# Substitutions in a minibinder against an IraD/Gp25-like protein

The surface this binder covers combines a helical face, a neighbouring loop and the edge of a β-strand, with charged residues scattered around hydrophobic patches. It belongs to an IraD/Gp25-like domain-containing protein from the Terrabacteria group.

Target sequence: MDDPQRRGEPAGLQLHQGGIQMVSGAALVRQSLLMLISTRPGERVMRPEYGCHLSRLMFAPNDDTTAGLAIHYVRQAVERWEPRAAVLHLDAGRDPDAPQVLRLTFQYRVRGTRQDDHLRFALNLGGEAGER

Starting binder, 68 residues: QKKKERFSYNALYPDDHRKRFKRLLINFRKNKKRRLEEDPGHPEVYDIMEEDLEQVIKEFEEKAKKKQ

Modelled complex:
Amino acid sequence: MDDPQRRGEPAGLQLHQGGIQMVSGAALVRQSLLMLISTRPGERVMRPEYGCHLSRLMFAPNDDTTAGLAIHYVRQAVERWEPRAAVLHLDAGRDPDAPQVLRLTFQYRVRGTRQDDHLRFALNLGGEAGER
Amino acid sequence: QKKKERFSYNALYPDDHRKRFKRLLINFRKNKKRRLEEDPGHPEVYDIMEEDLEQVIKEFEEKAKKKQ
Repeated sequence: MDDPQRRGEPAGLQLHQGGIQMVSGAALVRQSLLMLISTRPGERVMRPEYGCHLSRLMFAPNDDTTAGLAIHYVRQAVERWEPRAAVLHLDAGRDPDAPQVLRLTFQYRVRGTRQDDHLRFALNLGGEAGER
Repeated sequence: QKKKERFSYNALYPDDHRKRFKRLLINFRKNKKRRLEEDPGHPEVYDIMEEDLEQVIKEFEEKAKKKQ
């Protein structure tokens, strides 16, 4: 297991980044969200609750129930683990060209800024997303 | 053929999600037995999904009672 510092956390830099942190804060939040959503709970030995439960949906049918749980898992993880991001909107639906793929859009605002951004990602319910 | 509305969460309308998850659970239970018979490859996922749906609804119901 890599040191948590190597996951984009700035602890090893010891830089406070006062003014720079205000400008670069959105990039740090985006990187933190990418790491959070791509991490399965239990992958981090020292922080086993950290992560997003999307992997629970591996091999689930690609229907509205799965979409609803997927956006719930993302919202739950973000609210617990990334307080610098305010969740604005989440949606999910089956990819019409790839029936086993669930596509999600996550829209958020970086708190303390007026910067809204979004992440799009795909969950392959047939196993590919679970292997990563 | 119109695309089905995507399942969505909007932070401004949390009560809509409680009703949607209740409907999701009802439909999930109606279809669970049939789906396990038709596609039995990974039965454990259905138990996980049902448990999580029940928990989500419980949380929404507790929040709704506090606001009444």

The binder's strand pairs with the target's strand around L90 and A92, while its two helices lie across the target from R56 to R75. Every structure and outcome here comes from computation, and none has been measured at the bench.

Each variant makes one substitution in the parent, meaning the best design so far. A substitution is carried forward only if it improves on that parent.

## F7Y in the strand

Would F7Y be worth keeping? No, predicted binding declines with it.

Binder F7 rests against A67, G68 and I71 of the target helix while its backbone pairs with target A92. Tyrosine keeps most of this but loses A67, and binder R6 loses its hydrogen bond to the backbone of target R103. The added hydroxyl may be awkward to accommodate against this largely nonpolar patch.

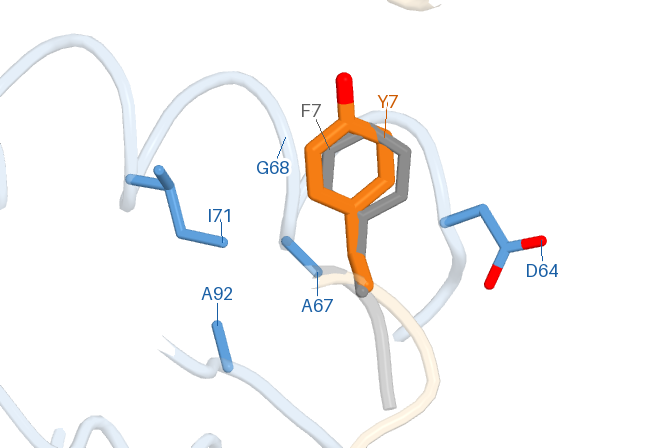
F7Y near target A67, G68, I71 and A92, with the old side chain in gray, the new one in orange and target residues in blue. Only one of the repeated predictions is pictured each time, with dashes for its possible hydrogen bonds; a bond that most other predictions lack is treated as absent in the text.

## L53F in the second helix

Does the L53F variant retain less affinity than the parent? No, it is predicted to retain about the same.

Leucine and phenylalanine both lie against target T65 and L69. The site seems to have room for an aromatic ring, but the extra bulk finds no new partner.

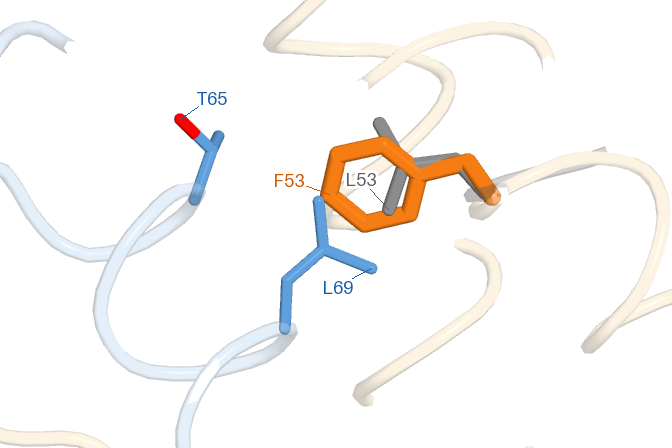
L53F beside target T65 and L69.

## R6Q in the strand

Does R6Q do anything to binding at all? Not really, the prediction is neutral.

The arginine forms a salt bridge with target D91, touches A92 and G93, and hydrogen-bonds to the backbone of R103. Glutamine merely rests against D91. Those polar contacts may be worth little overall, as often happens when water competes for the same groups.

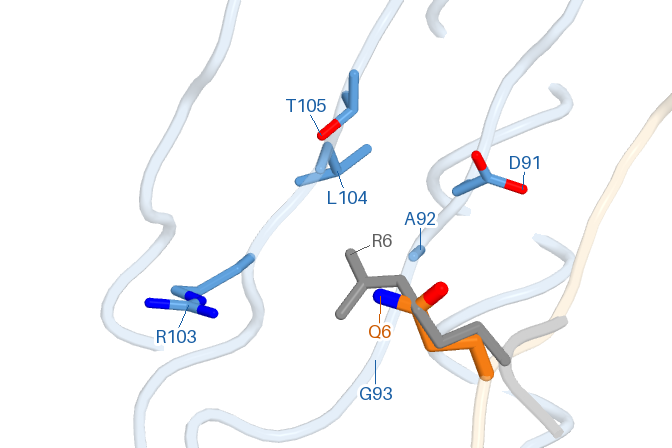
R6Q with target D91, A92, G93 and R103.

## F7L in the strand

After F7L, does the binder attach better? No, it is expected to attach about as before.

Leucine preserves the backbone pairing with target A92 and the contact with A67, trading G68 and I71 for D64. Meanwhile, binder Y9 picks up target I71 and binder F60 reaches target R75. Set beside F7Y, this suggests that being nonpolar matters more here than being aromatic.

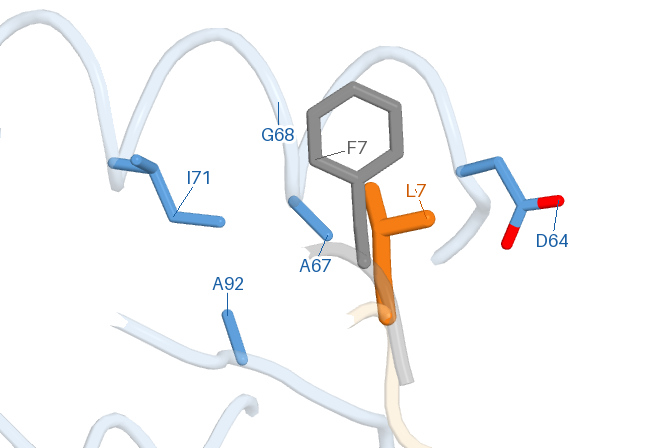
F7L among target D64, A67, G68, I71 and A92.

## I48M in the second helix

Does I48M reduce the binder's affinity? No, computed affinity seems steady.

Isoleucine leans on target R56, and methionine does likewise. Arginine has a hydrocarbon stem beneath its charged tip, which either hydrophobic side chain could plausibly cover.

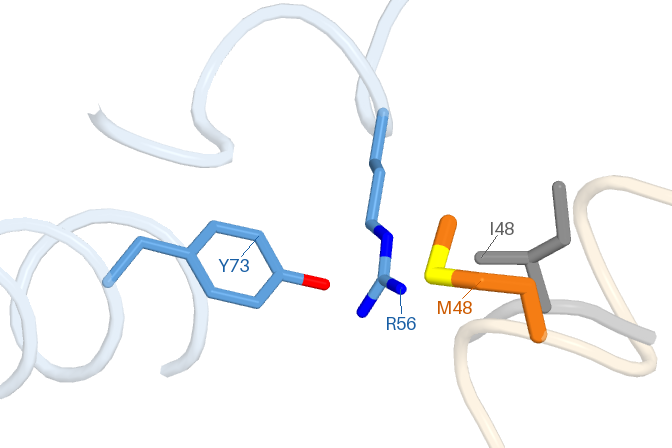
I48M alongside target R56 and Y73.

## A11I in the loop after the strand

If A11I were adopted, would it earn its place? Not especially, since modelled binding barely changes.

Both residues touch target L88 and share a backbone hydrogen bond with it, so the larger side chain adds no partner. Elsewhere, binder E5 comes close to the similarly charged target D64, with no evident net cost.

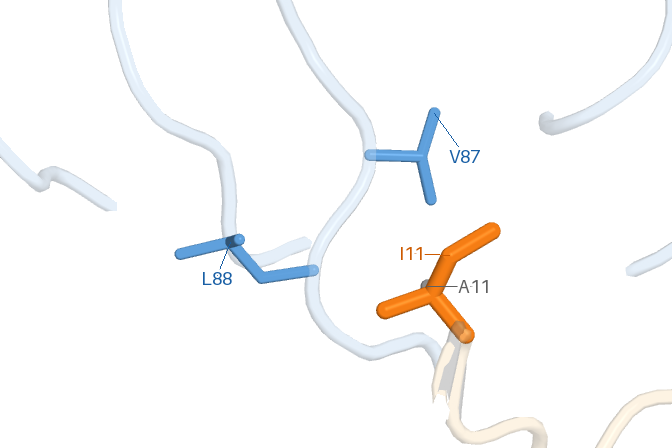
A11I next to target V87 and L88.

## E5G in the loop before the strand

Is the E5G variant left with less affinity than the parent? No, it is predicted to hold more, and it becomes the new parent.

Glutamate has no consistent contact with the target, whereas glycine makes a backbone hydrogen bond with target R94. Glycine's flexibility may let the strand pairing extend, and removing a negative charge near target D64 could also help. The gain comes even though binder R6 loses its contact with target A92 and its hydrogen bond to R103.

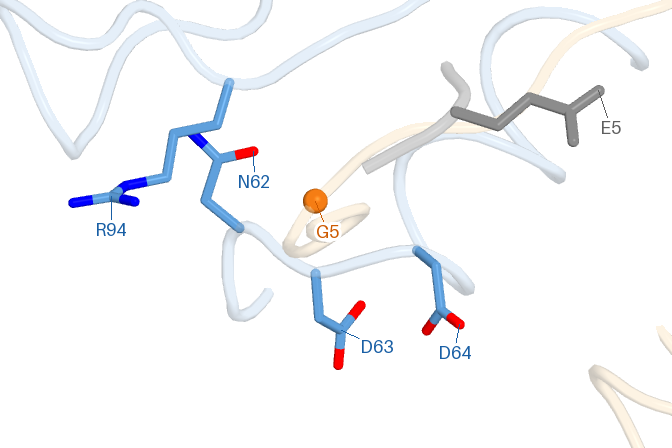
E5G near target N62, D63, D64 and R94, with the old binder laid onto the new pose.

## R6H in the strand

Does R6H make any difference to binding? Not really, its computed effect is neutral.

The parent's arginine forms a salt bridge with target D91 and touches G93. Histidine instead sits against D91 and hydrogen-bonds to it, and the residue gains a backbone hydrogen bond to target D64. As with R6Q, the salt bridge looks dispensable.

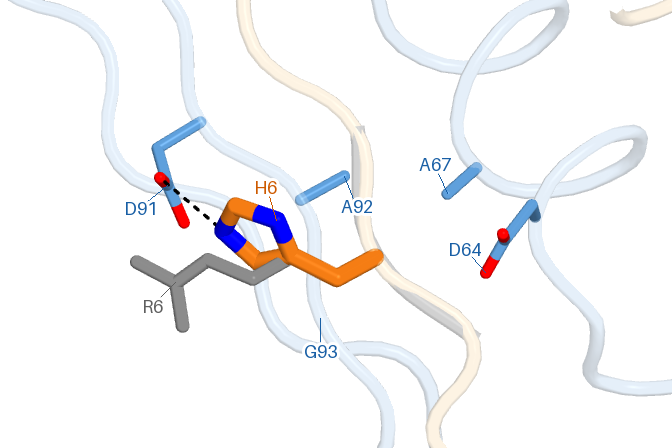
R6H with target D64, D91, A92 and G93.

## L24A in the first helix

Does the binder hold on better with L24A? No, it is predicted to attach less well.

Leucine covers target D64 and T65, while alanine only grazes T65. Other contacts along the binder helix disappear too: F21 with target H72, F28 with target T65, and R35 with target P61. The leucine's bulk probably helps seat this whole helix.

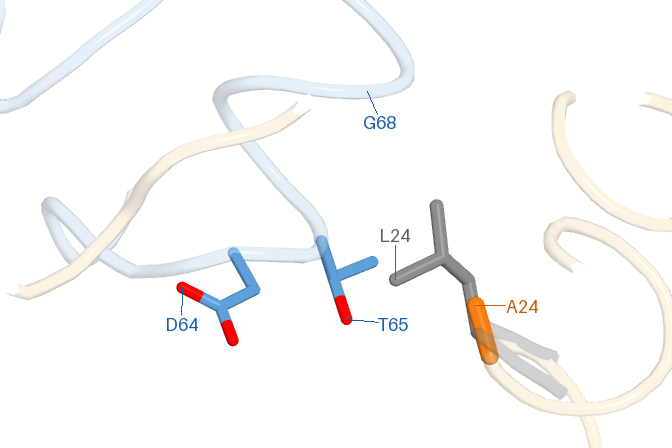
L24A opposite target D64, T65 and G68.

## K4N near the N-terminus

Does K4N lower affinity for the target? No, predicted affinity stays about level.

Lysine only brushes target R94, and asparagine does the same. Removing a positive charge near an arginine might sound useful, but this contact seems too marginal to matter.

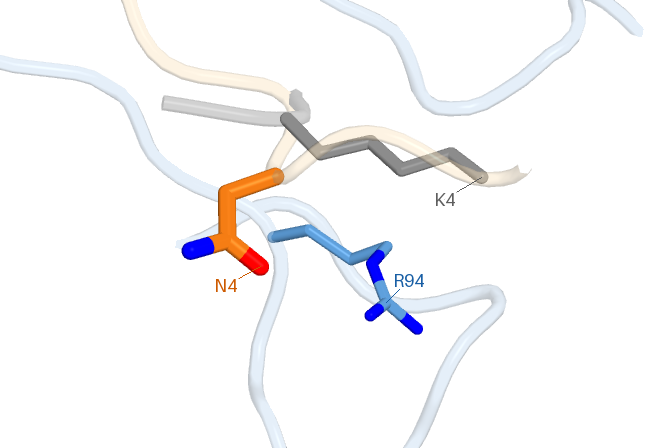
K4N near target R94.

## V56A in the second helix

Is V56A worth adopting? Yes, predicted binding improves, and the parent now carries both E5G and V56A.

Alanine keeps valine's contact with target H72. In addition, binder F60 now reaches H72, and binder K63 forms a salt bridge with target E79. The smaller side chain may let this end of the helix settle against the target, and alanine also generally suits a helix better than β-branched valine does.

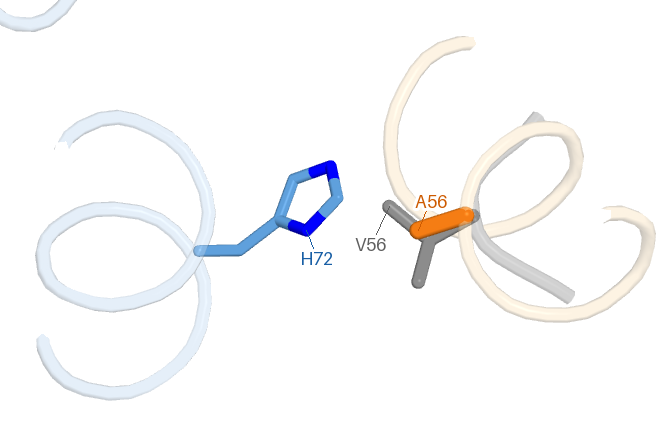
V56A beside target H72.

## S8D in the strand

Does the S8D variant have less affinity than its parent? Yes, it is computed to retain less.

Aspartate lies against target D91 just as serine does, which puts one acidic side chain beside another. Farther away, binder F28 loses target T65 and binder F60 loses target H72. Charge repulsion is a plausible cause, as is aspartate's low preference for β-strands.

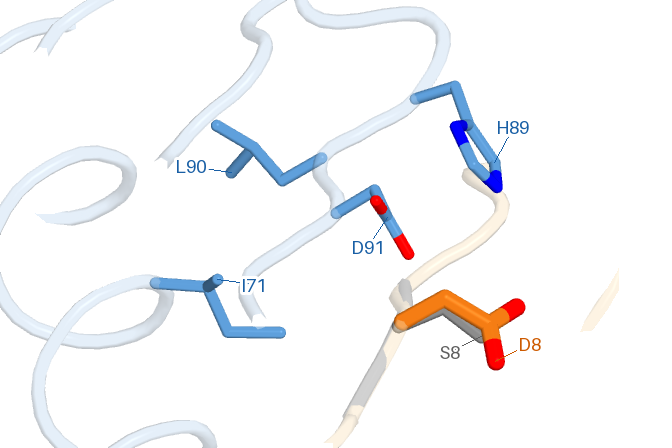
S8D with target H89, L90 and D91.

## V45I in the second helix

Does V45I move binding either way? Not appreciably, according to the prediction.

In the parent, valine touches target A60. The slightly larger isoleucine reaches target F59 as well, but this added contact with the loop apparently contributes little.

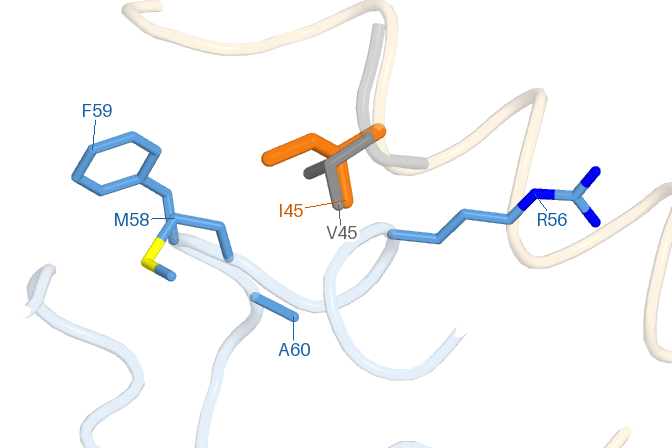
V45I near target R56, M58, F59 and A60.

## Y9K in the strand

With Y9K, does the binder attach more firmly? No, it is predicted to attach far less well.

Tyrosine nestles against target R75, V87 and L90 and pairs its backbone with L90. Lysine gives all of that up and only skims target D91. The binder shifts: its L12 takes over the pairing with L90 and touches target I71, while its Y13 meets target H89. Backbone hydrogen bonds from binder G5 to target D64 and R94, and from binder R6 to D64, are lost.

The tyrosine appears to hold the strand in register, a job poorly suited to a flexible, positive side chain beside target R75.

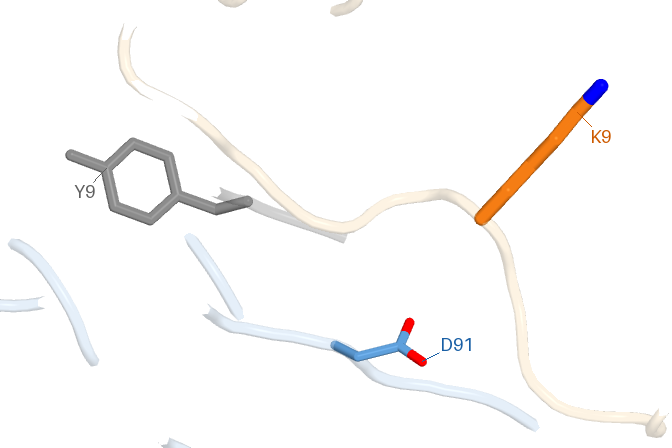
Y9K and target D91, with the old binder laid onto the new pose.

## S8T in the strand

Does S8T cost the binder any affinity? No, modelled affinity seems unchanged.

Threonine keeps serine's contact with target D91. It is uncharged and comfortable in strands, so its tolerance fits either explanation for the decline with aspartate.

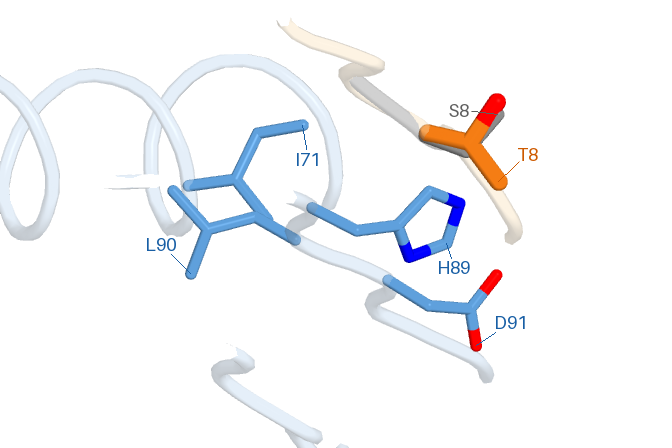
S8T alongside target H89, L90 and D91.

## K3L near the N-terminus

Would K3L be a useful substitution to keep? Not especially, as predicted binding hardly moves.

Neither lysine nor leucine does more than graze target D64, so the new hydrophobic group seems to have little to bury itself against. Binder R35 loses its contact with target P61 without a noticeable penalty.

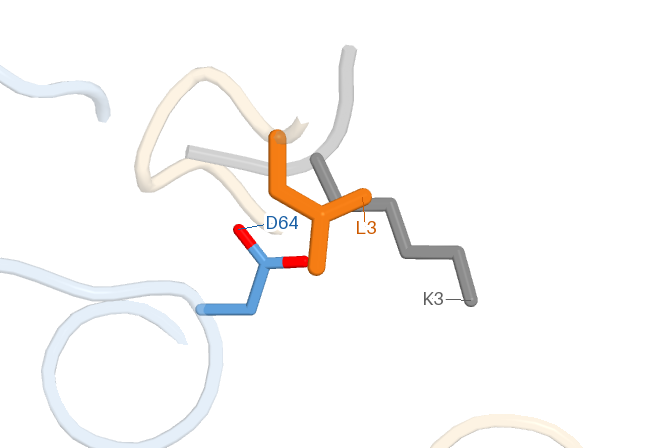
K3L near target D64.

## A11E in the loop after the strand

Does the A11E variant keep less affinity than the parent? Yes, it is predicted to keep far less.

Glutamate still touches target L88 and keeps the backbone hydrogen bond to it. Binder Y9 gains target I71 and binder F60 loses target H72, but these modest changes do not explain so large a drop. Since isoleucine is tolerated in an earlier parent, the trouble may be placing a charge against the nonpolar L88.

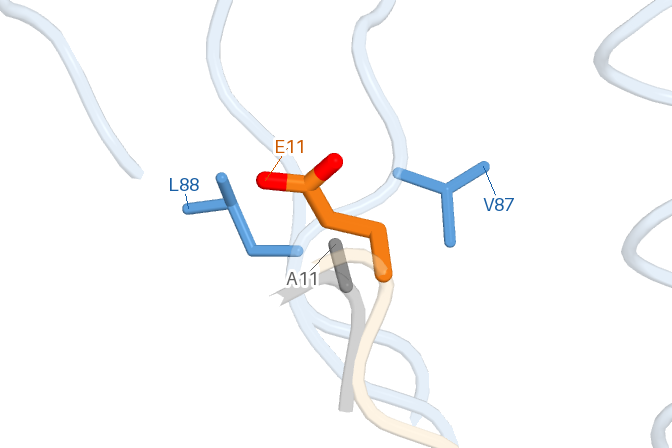
A11E next to target V87 and L88.

## D52E in the second helix

Does D52E have any effect on binding? Yes, it greatly weakens predicted binding.

Aspartate forms a salt bridge with target R56, and both touches and hydrogen-bonds to target Y73. Glutamate keeps the bridge and the packing but loses the hydrogen bond. Binder G5 and R6 also lose their backbone hydrogen bonds to target D64, and binder R35 leaves target P61. The charge is unchanged, so the extra methylene probably spoils a closely fitted arrangement.

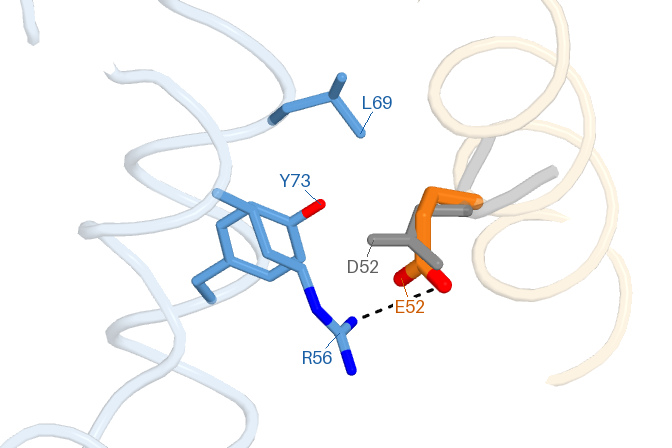
D52E among target R56, L69 and Y73.

## Y9H in the strand

Does Y9H help the binder attach? No, it is expected to attach much less well.

Histidine retains target R75 and L90, including the backbone pairing, and adds contact with I71 and a backbone hydrogen bond to H89. However, it loses target V87. Elsewhere, binder N10 loses target H89 and binder V45 gains target F59.

The contacts alone do not account for the size of the decline. Both histidine and lysine give up V87, which suggests that the site favors tyrosine's larger, more hydrophobic ring.

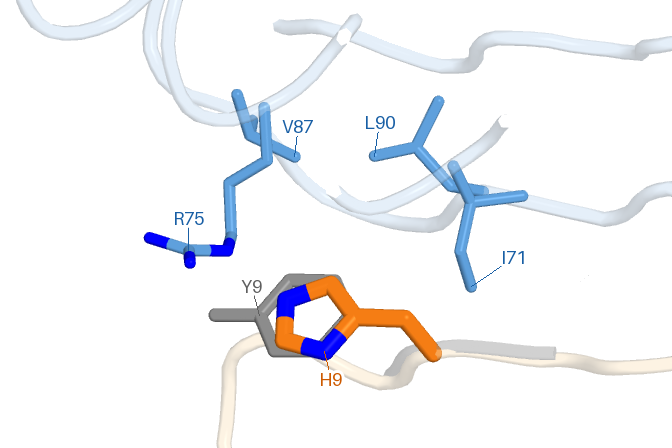
Y9H with target I71, R75, V87 and L90.

## The design with E5G and V56A

The best design overall carries E5G and V56A, and its predicted binding is far better than that of the starting binder. Its interface is modelled with confidence, though whether it really binds is unknown.

Final sequence: QKKKGRFSYNALYPDDHRKRFKRLLINFRKNKKRRLEEDPGHPEVYDIMEEDLEQAIKEFEEKAKKKQ

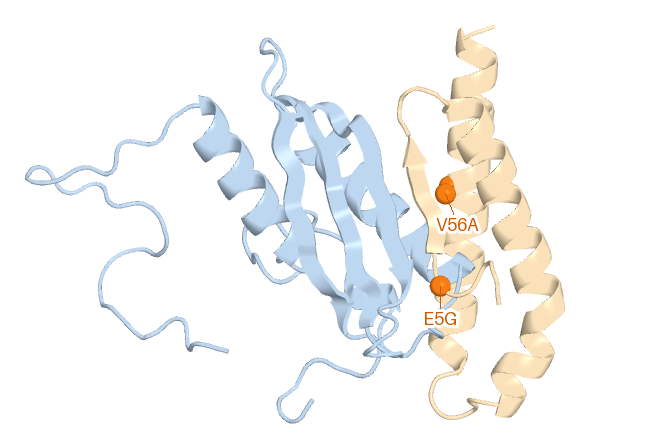
The whole final complex, with the target in pale blue, the binder in pale orange and the substituted positions, E5G and V56A, as orange spheres.

## What this target wants from a binder

Along the target's strand edge, the predictions favor backbone pairing from binder positions 5, 7, 9 and 11 to target R94, A92, L90 and L88, respectively. Tyrosine at 9 looks like the anchor. Around it, they favor glycine over glutamate at 5, nonpolar phenylalanine or leucine at 7, uncharged serine or threonine at 8, and nonpolar alanine or isoleucine at 11.

On the helical face, they favor leucine's bulk at binder position 24, over target D64 and T65, and aspartate's short reach at 52, between target R56 and Y73. At 56, facing target H72, small alanine does better than valine. Binder positions 3, 4, 6, 45, 48 and 53 accept the substitutions tried with little predicted change.

The predictions argue most strongly against lysine or histidine at binder position 9 and glutamate at 11 or 52. They also disfavor tyrosine at 7, aspartate at 8 and trimming the leucine at 24 to alanine.